# A nanobody against the helical face of ClpS

The surface this nanobody covers on ClpS, the bacterial ATP-dependent Clp protease adapter protein, consists of two helices and a neighbouring loop, where acidic side chains lie among hydrophobic ones.

Target sequence: MTEEKSNQQVQTDVEIKEPSRYNVLFMNDDYTPIDFVQSLLVDIFYHKPDDSEELAKLIHEKGKAIVGTYTYEVAEQKSIESTTMARSAGHPLQVTIEQE

Starting nanobody: QVQLQESGGGSVQPGGSLTLSCAASGYTEDIRAYGWFRQAPGKENEGVAAILRRSGFTTYADSVKGRFTISRDNAKDTVYLRMNSLKPEDTAIYYCASNRYVFNLNAPWDYWGQGTQVTVSS

In silico complex, binder last:
């Protein structure tokens, strides 16, 4: 029965492979202030102030940028924290996750 | 699990200055934002200023912009409110607050101090 054999091989592959990594992205928009974006990069993603300034400019110039790469659970938590704080402050910042 | 203690209140004449302090203790690593709020007699609590702990990003109520400055010293887990050009309408009990997820003066905050009185009168 080929289906039974495939289940065993899939479990073995998962146990050998390292956990997948996920990119967190900030998307540019016309409403979220750039200095607020910088503040999130410092407060949530722990970038240094100079690095956060460069990254915020990159988001503005390219329309999006990766702001950090983590395991799925950490990426999800930081995306939720970023979105929650942005919405509380009245900003429409979009934060997405994609597999690396 | 965060405790906040205000100090520095008092009485001043109109046009005077005061600096309030708020010492945070407990699980201060959970603090993402500090805020100052005030309640005048017979009025609702109103947000005054807020600051993000690491970046120092700030916001102010329109009524205090240009006169008040919020700042923090993370080595001391202390947040400050420097109040210049004080007016009688600034008379209130001032409260320090903190939270982890919110940066809005009009939203609920998690932890609160007991307050310090500021009185502006001749």

Numbering runs sequentially along each chain and follows no antibody scheme. The target's first helix presents D35, F36, S39, V42, D43 and I44, with Y46 in the loop beyond, and its second presents Q77, E81, T84, M85 and S88. The binder's CDR2 lies mainly on the first, CDR3 lies on the second, and CDR1 touches both.

All structures and outcomes here are computed, and none has been measured in an experiment. Each round makes one edit to the current lead, the best design so far.

## CDR1 and CDR2 across the helices

Round 1 makes R32E in CDR1, where the arginine rests against target I44 and forms a salt bridge with E81. What happens to predicted binding is that it drops sharply. No reliable pose emerges, probably because a negative charge now faces the acidic E81.

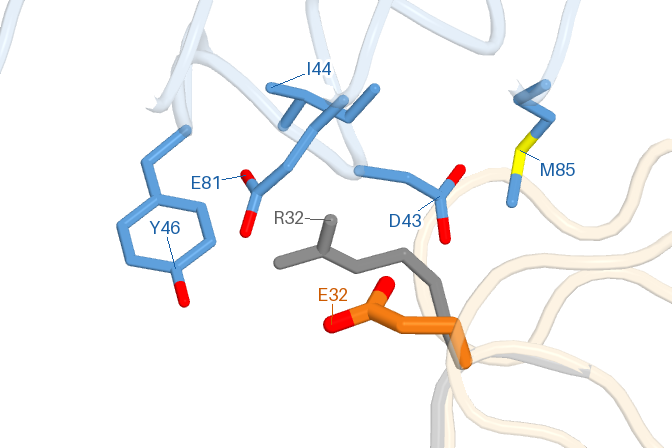
R32E laid onto the earlier pose, with the old side chain gray, the new one orange, and target residues including I44, E81 and M85 blue. The close-ups each come from a single predicted structure, whose polar contacts are dashed; some don't hold up in repeat predictions, and the text doesn't count them.

Round 2 makes F57N in CDR2, replacing a ring that lies against target D35, F36 and S39. Binding-wise, the variant is predicted to be severely impaired. It cannot be placed with confidence, which suggests that a small amide is no substitute for a broad aromatic surface.

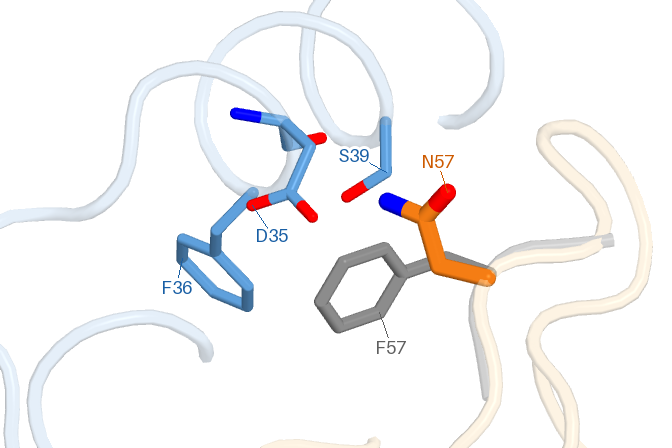
F57N laid onto the earlier pose beside target D35, F36 and S39.

Round 3 makes L52V in CDR2, where the leucine touches target D43 and M85. Our model suggests that this greatly hinders recognition of the target. The complex becomes uncertain, and valine may be too short to reach both helices.

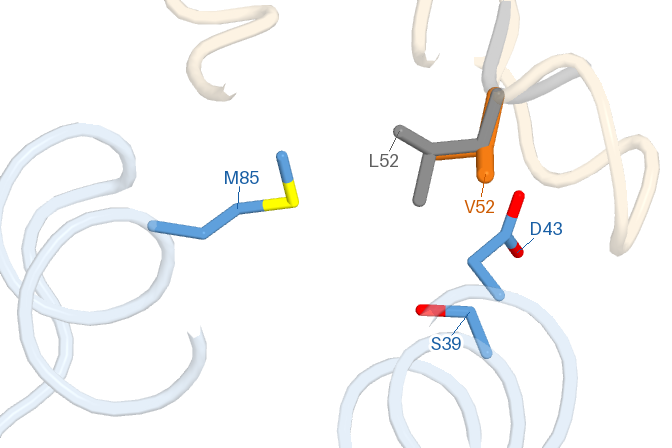
L52V laid onto the earlier pose beside target S39, D43 and M85.

Round 4 considers S55W. This CDR2 serine sits against target S39 and V42 and hydrogen-bonds to D43 through backbone and side chain. Relative to the current lead, predicted affinity is greatly lowered. No dependable pose remains: tryptophan removes the hydroxyl and is probably too bulky for the space.

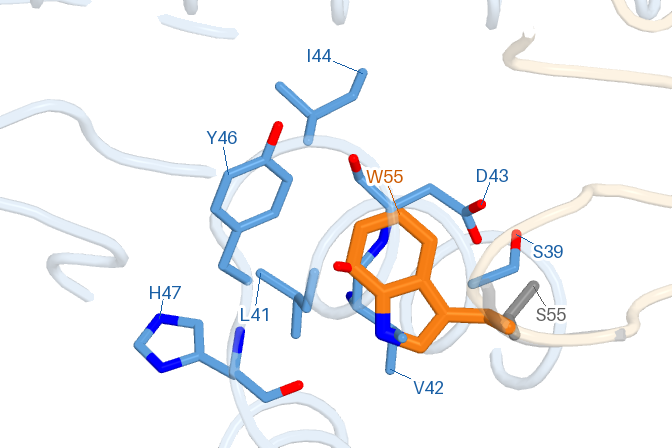
S55W laid onto the earlier pose near target S39, V42, D43 and Y46.

Round 5 makes L52F, at the leucine spanning target D43 and M85. Predicted binding stays about where it was, and the lead keeps leucine. The ring retains those contacts and adds target F36 and S39, while binder F103 gains contact with M85. There seems to be room for a larger hydrophobic group, though the added contacts bring no clear benefit.

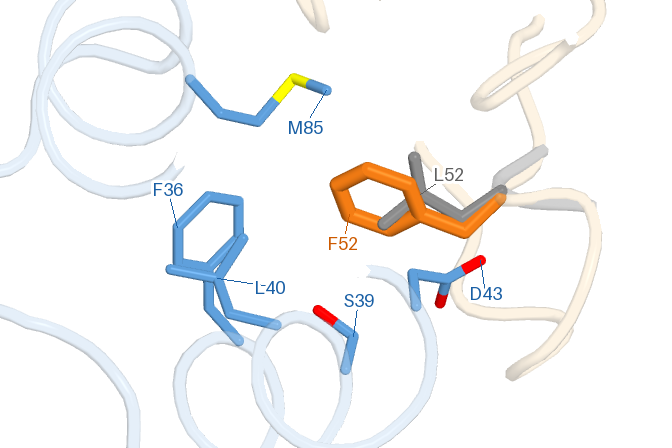
L52F among target F36, S39, L40, D43 and M85.

## CDR3 along the second helix

Round 6 makes F103Y, at a residue whose backbone hydrogen-bonds to target S88. In modelled binding, the variant is badly impaired. Its placement is unreliable. A backbone bond does not explain this sensitivity, though the added hydroxyl may be hard to accommodate.

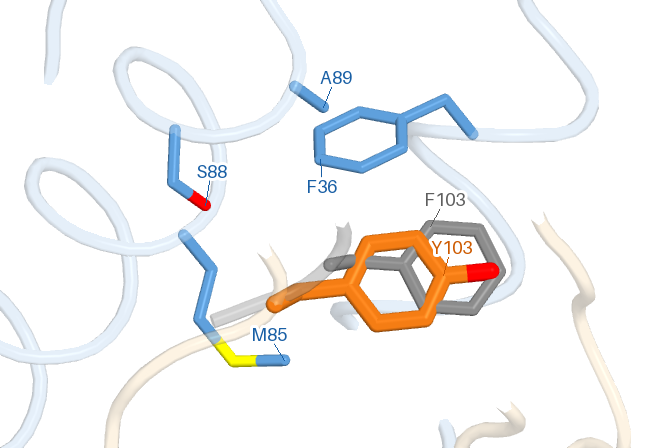
F103Y near target F36, M85, S88 and A89.

Round 7 makes F103N, at the same backbone link to target S88. The model suggests that this strongly hinders recognition. Again there is no trustworthy pose. Both replacements are more polar than phenylalanine, so a plain hydrophobic ring may help hold the loop in position.

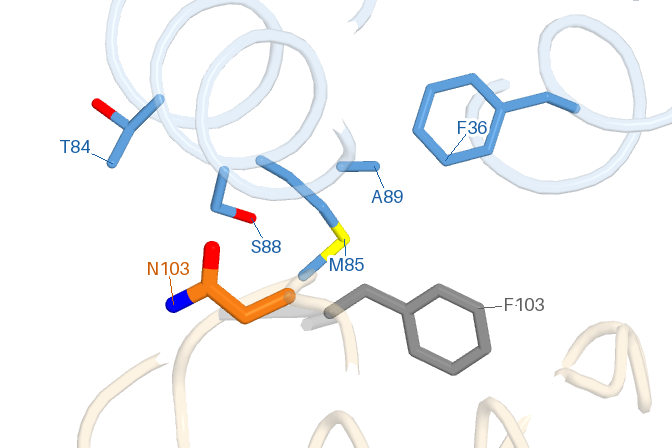
F103N laid onto the earlier pose near target F36, M85 and S88.

Round 8 considers Y101F, at a tyrosine that leans on target E81. Expected affinity is neither appreciably raised nor lowered, and the edit is not kept. Phenylalanine touches target T84 instead, and the hydroxyl appears dispensable.

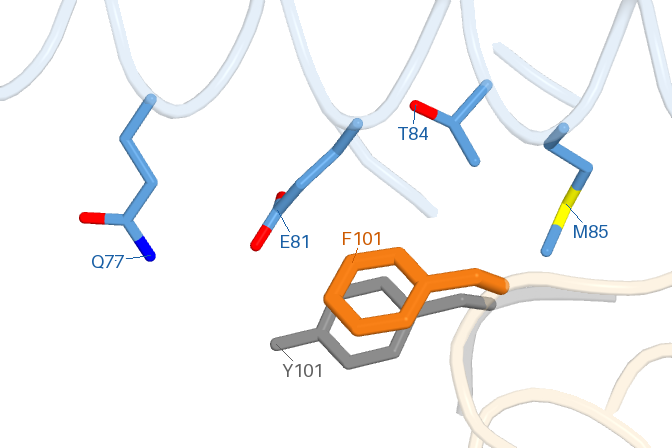
Y101F beside target Q77, E81, T84 and M85.

## Between the helices, around target M85

Round 9 makes L52Y, replacing the leucine against target D43 and M85. What happens to computed binding is that it falls steeply. No convincing complex results. Since phenylalanine is tolerated, the likely cause is the hydroxyl, which may be crowded or buried without a partner.

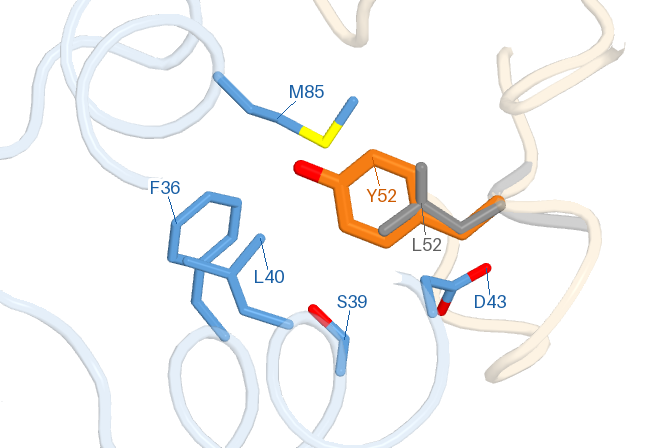
L52Y laid onto the earlier pose among target F36, L40, D43 and M85.

Round 10 makes L52M at the same contact with target D43 and M85. Binding-wise, the variant is predicted to be improved, and it becomes the current lead. Methionine touches the same residues, so the contacts alone do not explain the gain. Its flexible, unbranched chain may fit between the helices more comfortably.

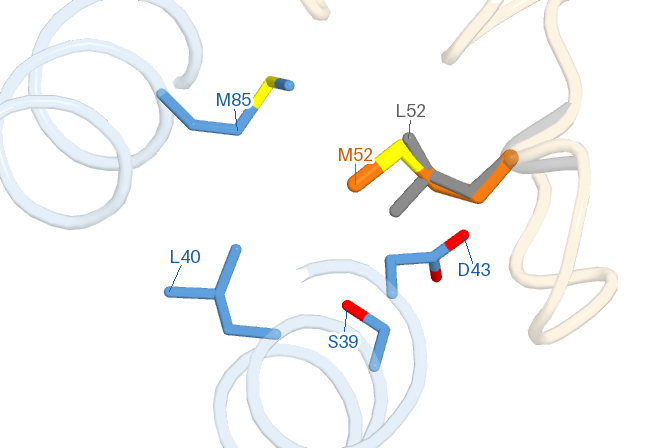
L52M beside target S39, L40, D43 and M85.

Round 11 makes R32I. In the current lead, the arginine touches target M85 as well as I44 and still pairs with E81. Our model suggests that the edit hinders recognition. Isoleucine keeps only the M85 contact, which apparently cannot make up for the lost salt bridge and reach.

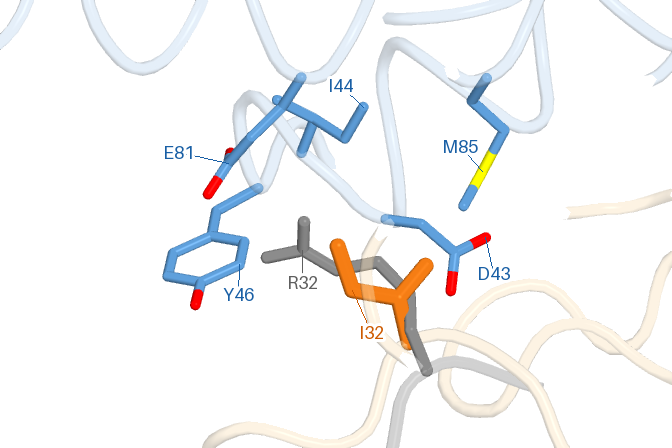
R32I near target I44, E81 and M85.

Round 12 considers R32F, at the same arginine against target I44, M85 and E81. Relative to the current lead, predicted affinity is much lower. The binder finds no well-defined pose, suggesting that aromatic bulk cannot replace a flexible, positively charged chain.

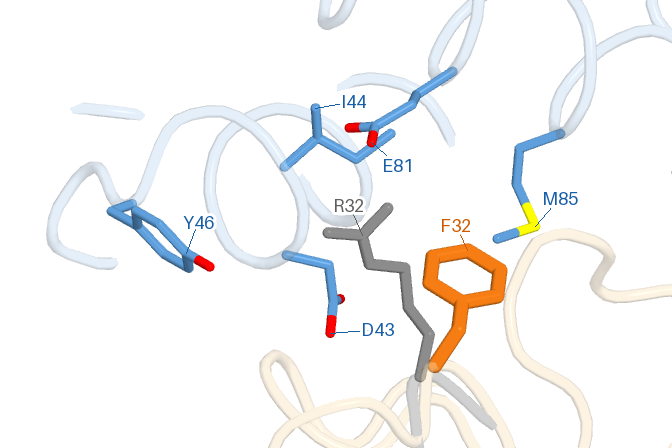
R32F laid onto the earlier pose near target I44, E81 and M85.

## CDR2 along the first helix

Round 13 makes F57Y, on the ring covering target D35, F36 and S39. Predicted binding goes up, and the edit joins L52M in the current lead. Tyrosine keeps the same neighbours, with no new hydrogen bond to account for the gain. It plausibly preserves the packing that asparagine could not, while its hydroxyl suits a partly polar edge.

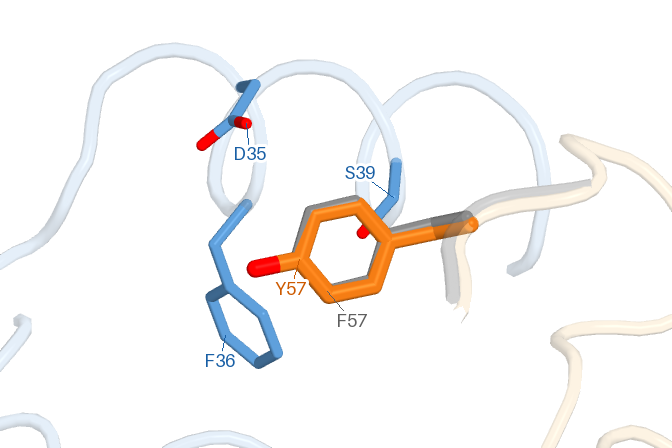
F57Y against target D35, F36 and S39.

Round 14 makes R53D, where the arginine only grazes target D43. In modelled binding, the variant is essentially unchanged, so the lead keeps arginine. The aspartate's backbone hydrogen-bonds to D43, and binder Y101 gains a hydrogen bond to target Q77 and contact with T84. Binder R32, however, loses target I44, and these shifts may cancel out.

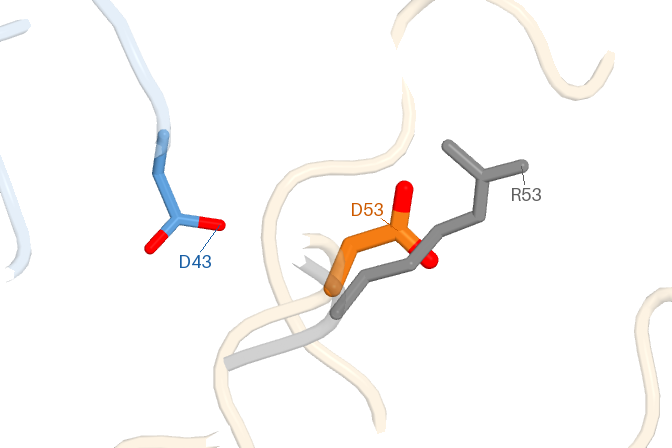
R53D beside target D43.

Round 15 makes R54S. The arginine lies along target D43 and Y46, and its backbone hydrogen-bonds to D43. The model suggests that the edit severely hinders recognition. Serine preserves the D43 interactions but loses Y46, which points to the long side chain's contact with that ring as important. Losing a positive charge near an acidic surface may also contribute.

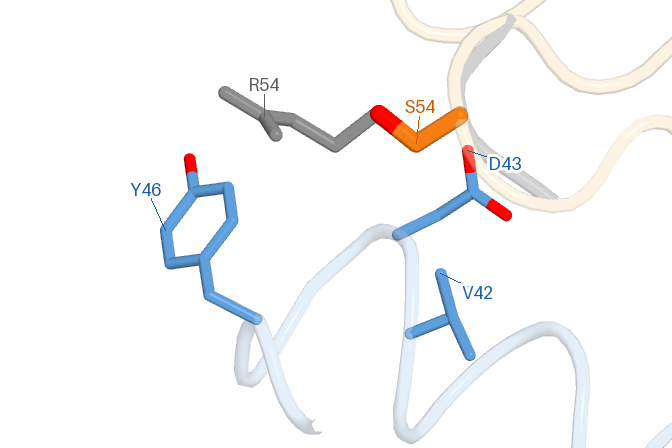
R54S beside target V42, D43 and Y46.

## The target's acidic sites, E81 and D43

Round 16 considers R32L, replacing the arginine that pairs with target E81 and touches I44 and M85. Against the current lead, computed affinity is sharply lowered. Leucine, like isoleucine, retains only M85. Every replacement tried here removes the positive charge, so the salt bridge is the likely common loss.

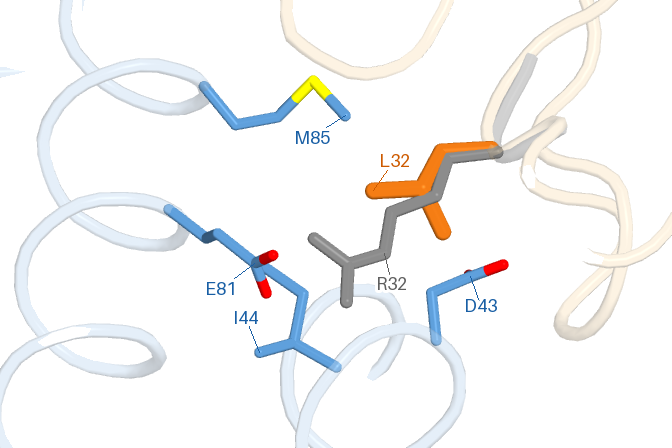
R32L near target D43, I44, E81 and M85.

Round 17 makes Y101L in CDR3, where the tyrosine rests on target E81. What happens to predicted binding is that it rises, and the edit is carried into the current lead. Leucine touches both E81 and T84, whereas the lead's tyrosine reached only the former and phenylalanine only the latter. A smaller aliphatic group may sit more snugly on this helix.

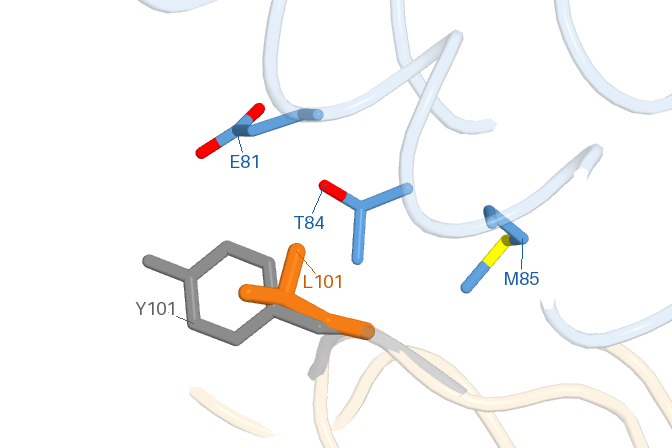
Y101L beside target E81, T84 and M85.

Round 18 makes S55D in CDR2, at the serine that nestles against target S39 and V42 and hydrogen-bonds to D43. Binding-wise, the variant is predicted to be heavily impaired. No reliable pose is found. Aspartate probably repels D43 and, like tryptophan, cannot supply a small hydroxyl donor.

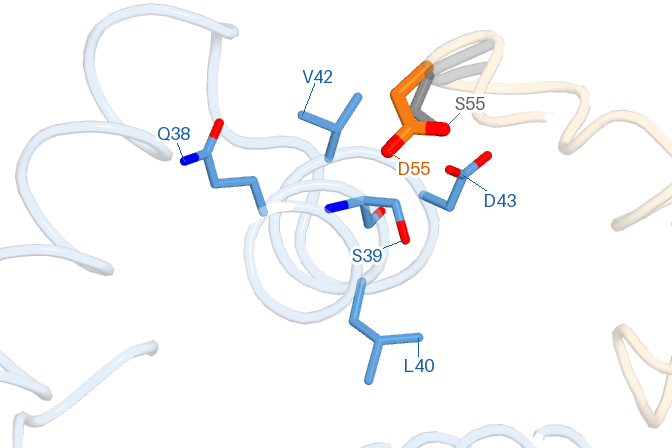
S55D laid onto the earlier pose near target S39, V42 and D43.

## The interface as a whole

The best design carries L52M, F57Y and Y101L. It is predicted to bind far better than the starting nanobody, and its interface is modelled with confidence.

Final sequence: QVQLQESGGGSVQPGGSLTLSCAASGYTEDIRAYGWFRQAPGKENEGVAAIMRRSGYTTYADSVKGRFTISRDNAKDTVYLRMNSLKPEDTAIYYCASNRLVFNLNAPWDYWGQGTQVTVSS

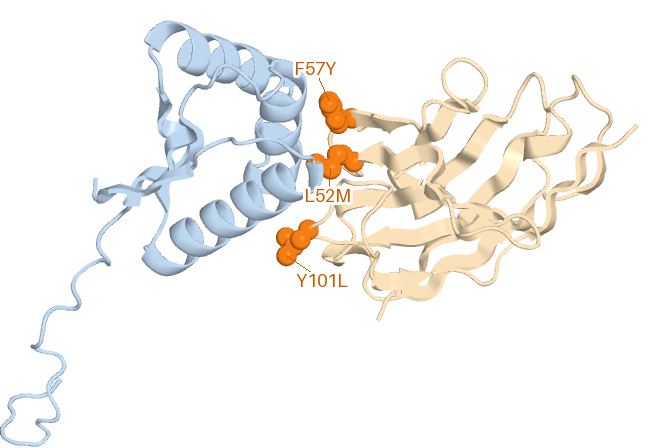
The final complex, with the target pale blue, the binder pale orange, and the side chains changed by L52M, F57Y and Y101L as orange spheres.

The predictions favor a binder that complements the target's acidic residues. Binder R32 and R100 form salt bridges with target E81, while the small S55 and the backbone of R54 hydrogen-bond to target D43, and the long R54 side chain reaches target Y46. In CDR3, V102, F103 and N104 gather at target S88, with phenylalanine preferred at 103. Binder positions 100, 102 and 104 remain untested.

Around these anchors, the predictions favor a flexible hydrophobic methionine at 52, an aromatic ring at 57, preferably tyrosine, and leucine over a ring at 101. They disfavor acidic or hydrophobic replacements at 32, valine or tyrosine at 52, short polar side chains at 54 and 57, bulk or negative charge at 55, and added polarity at 103.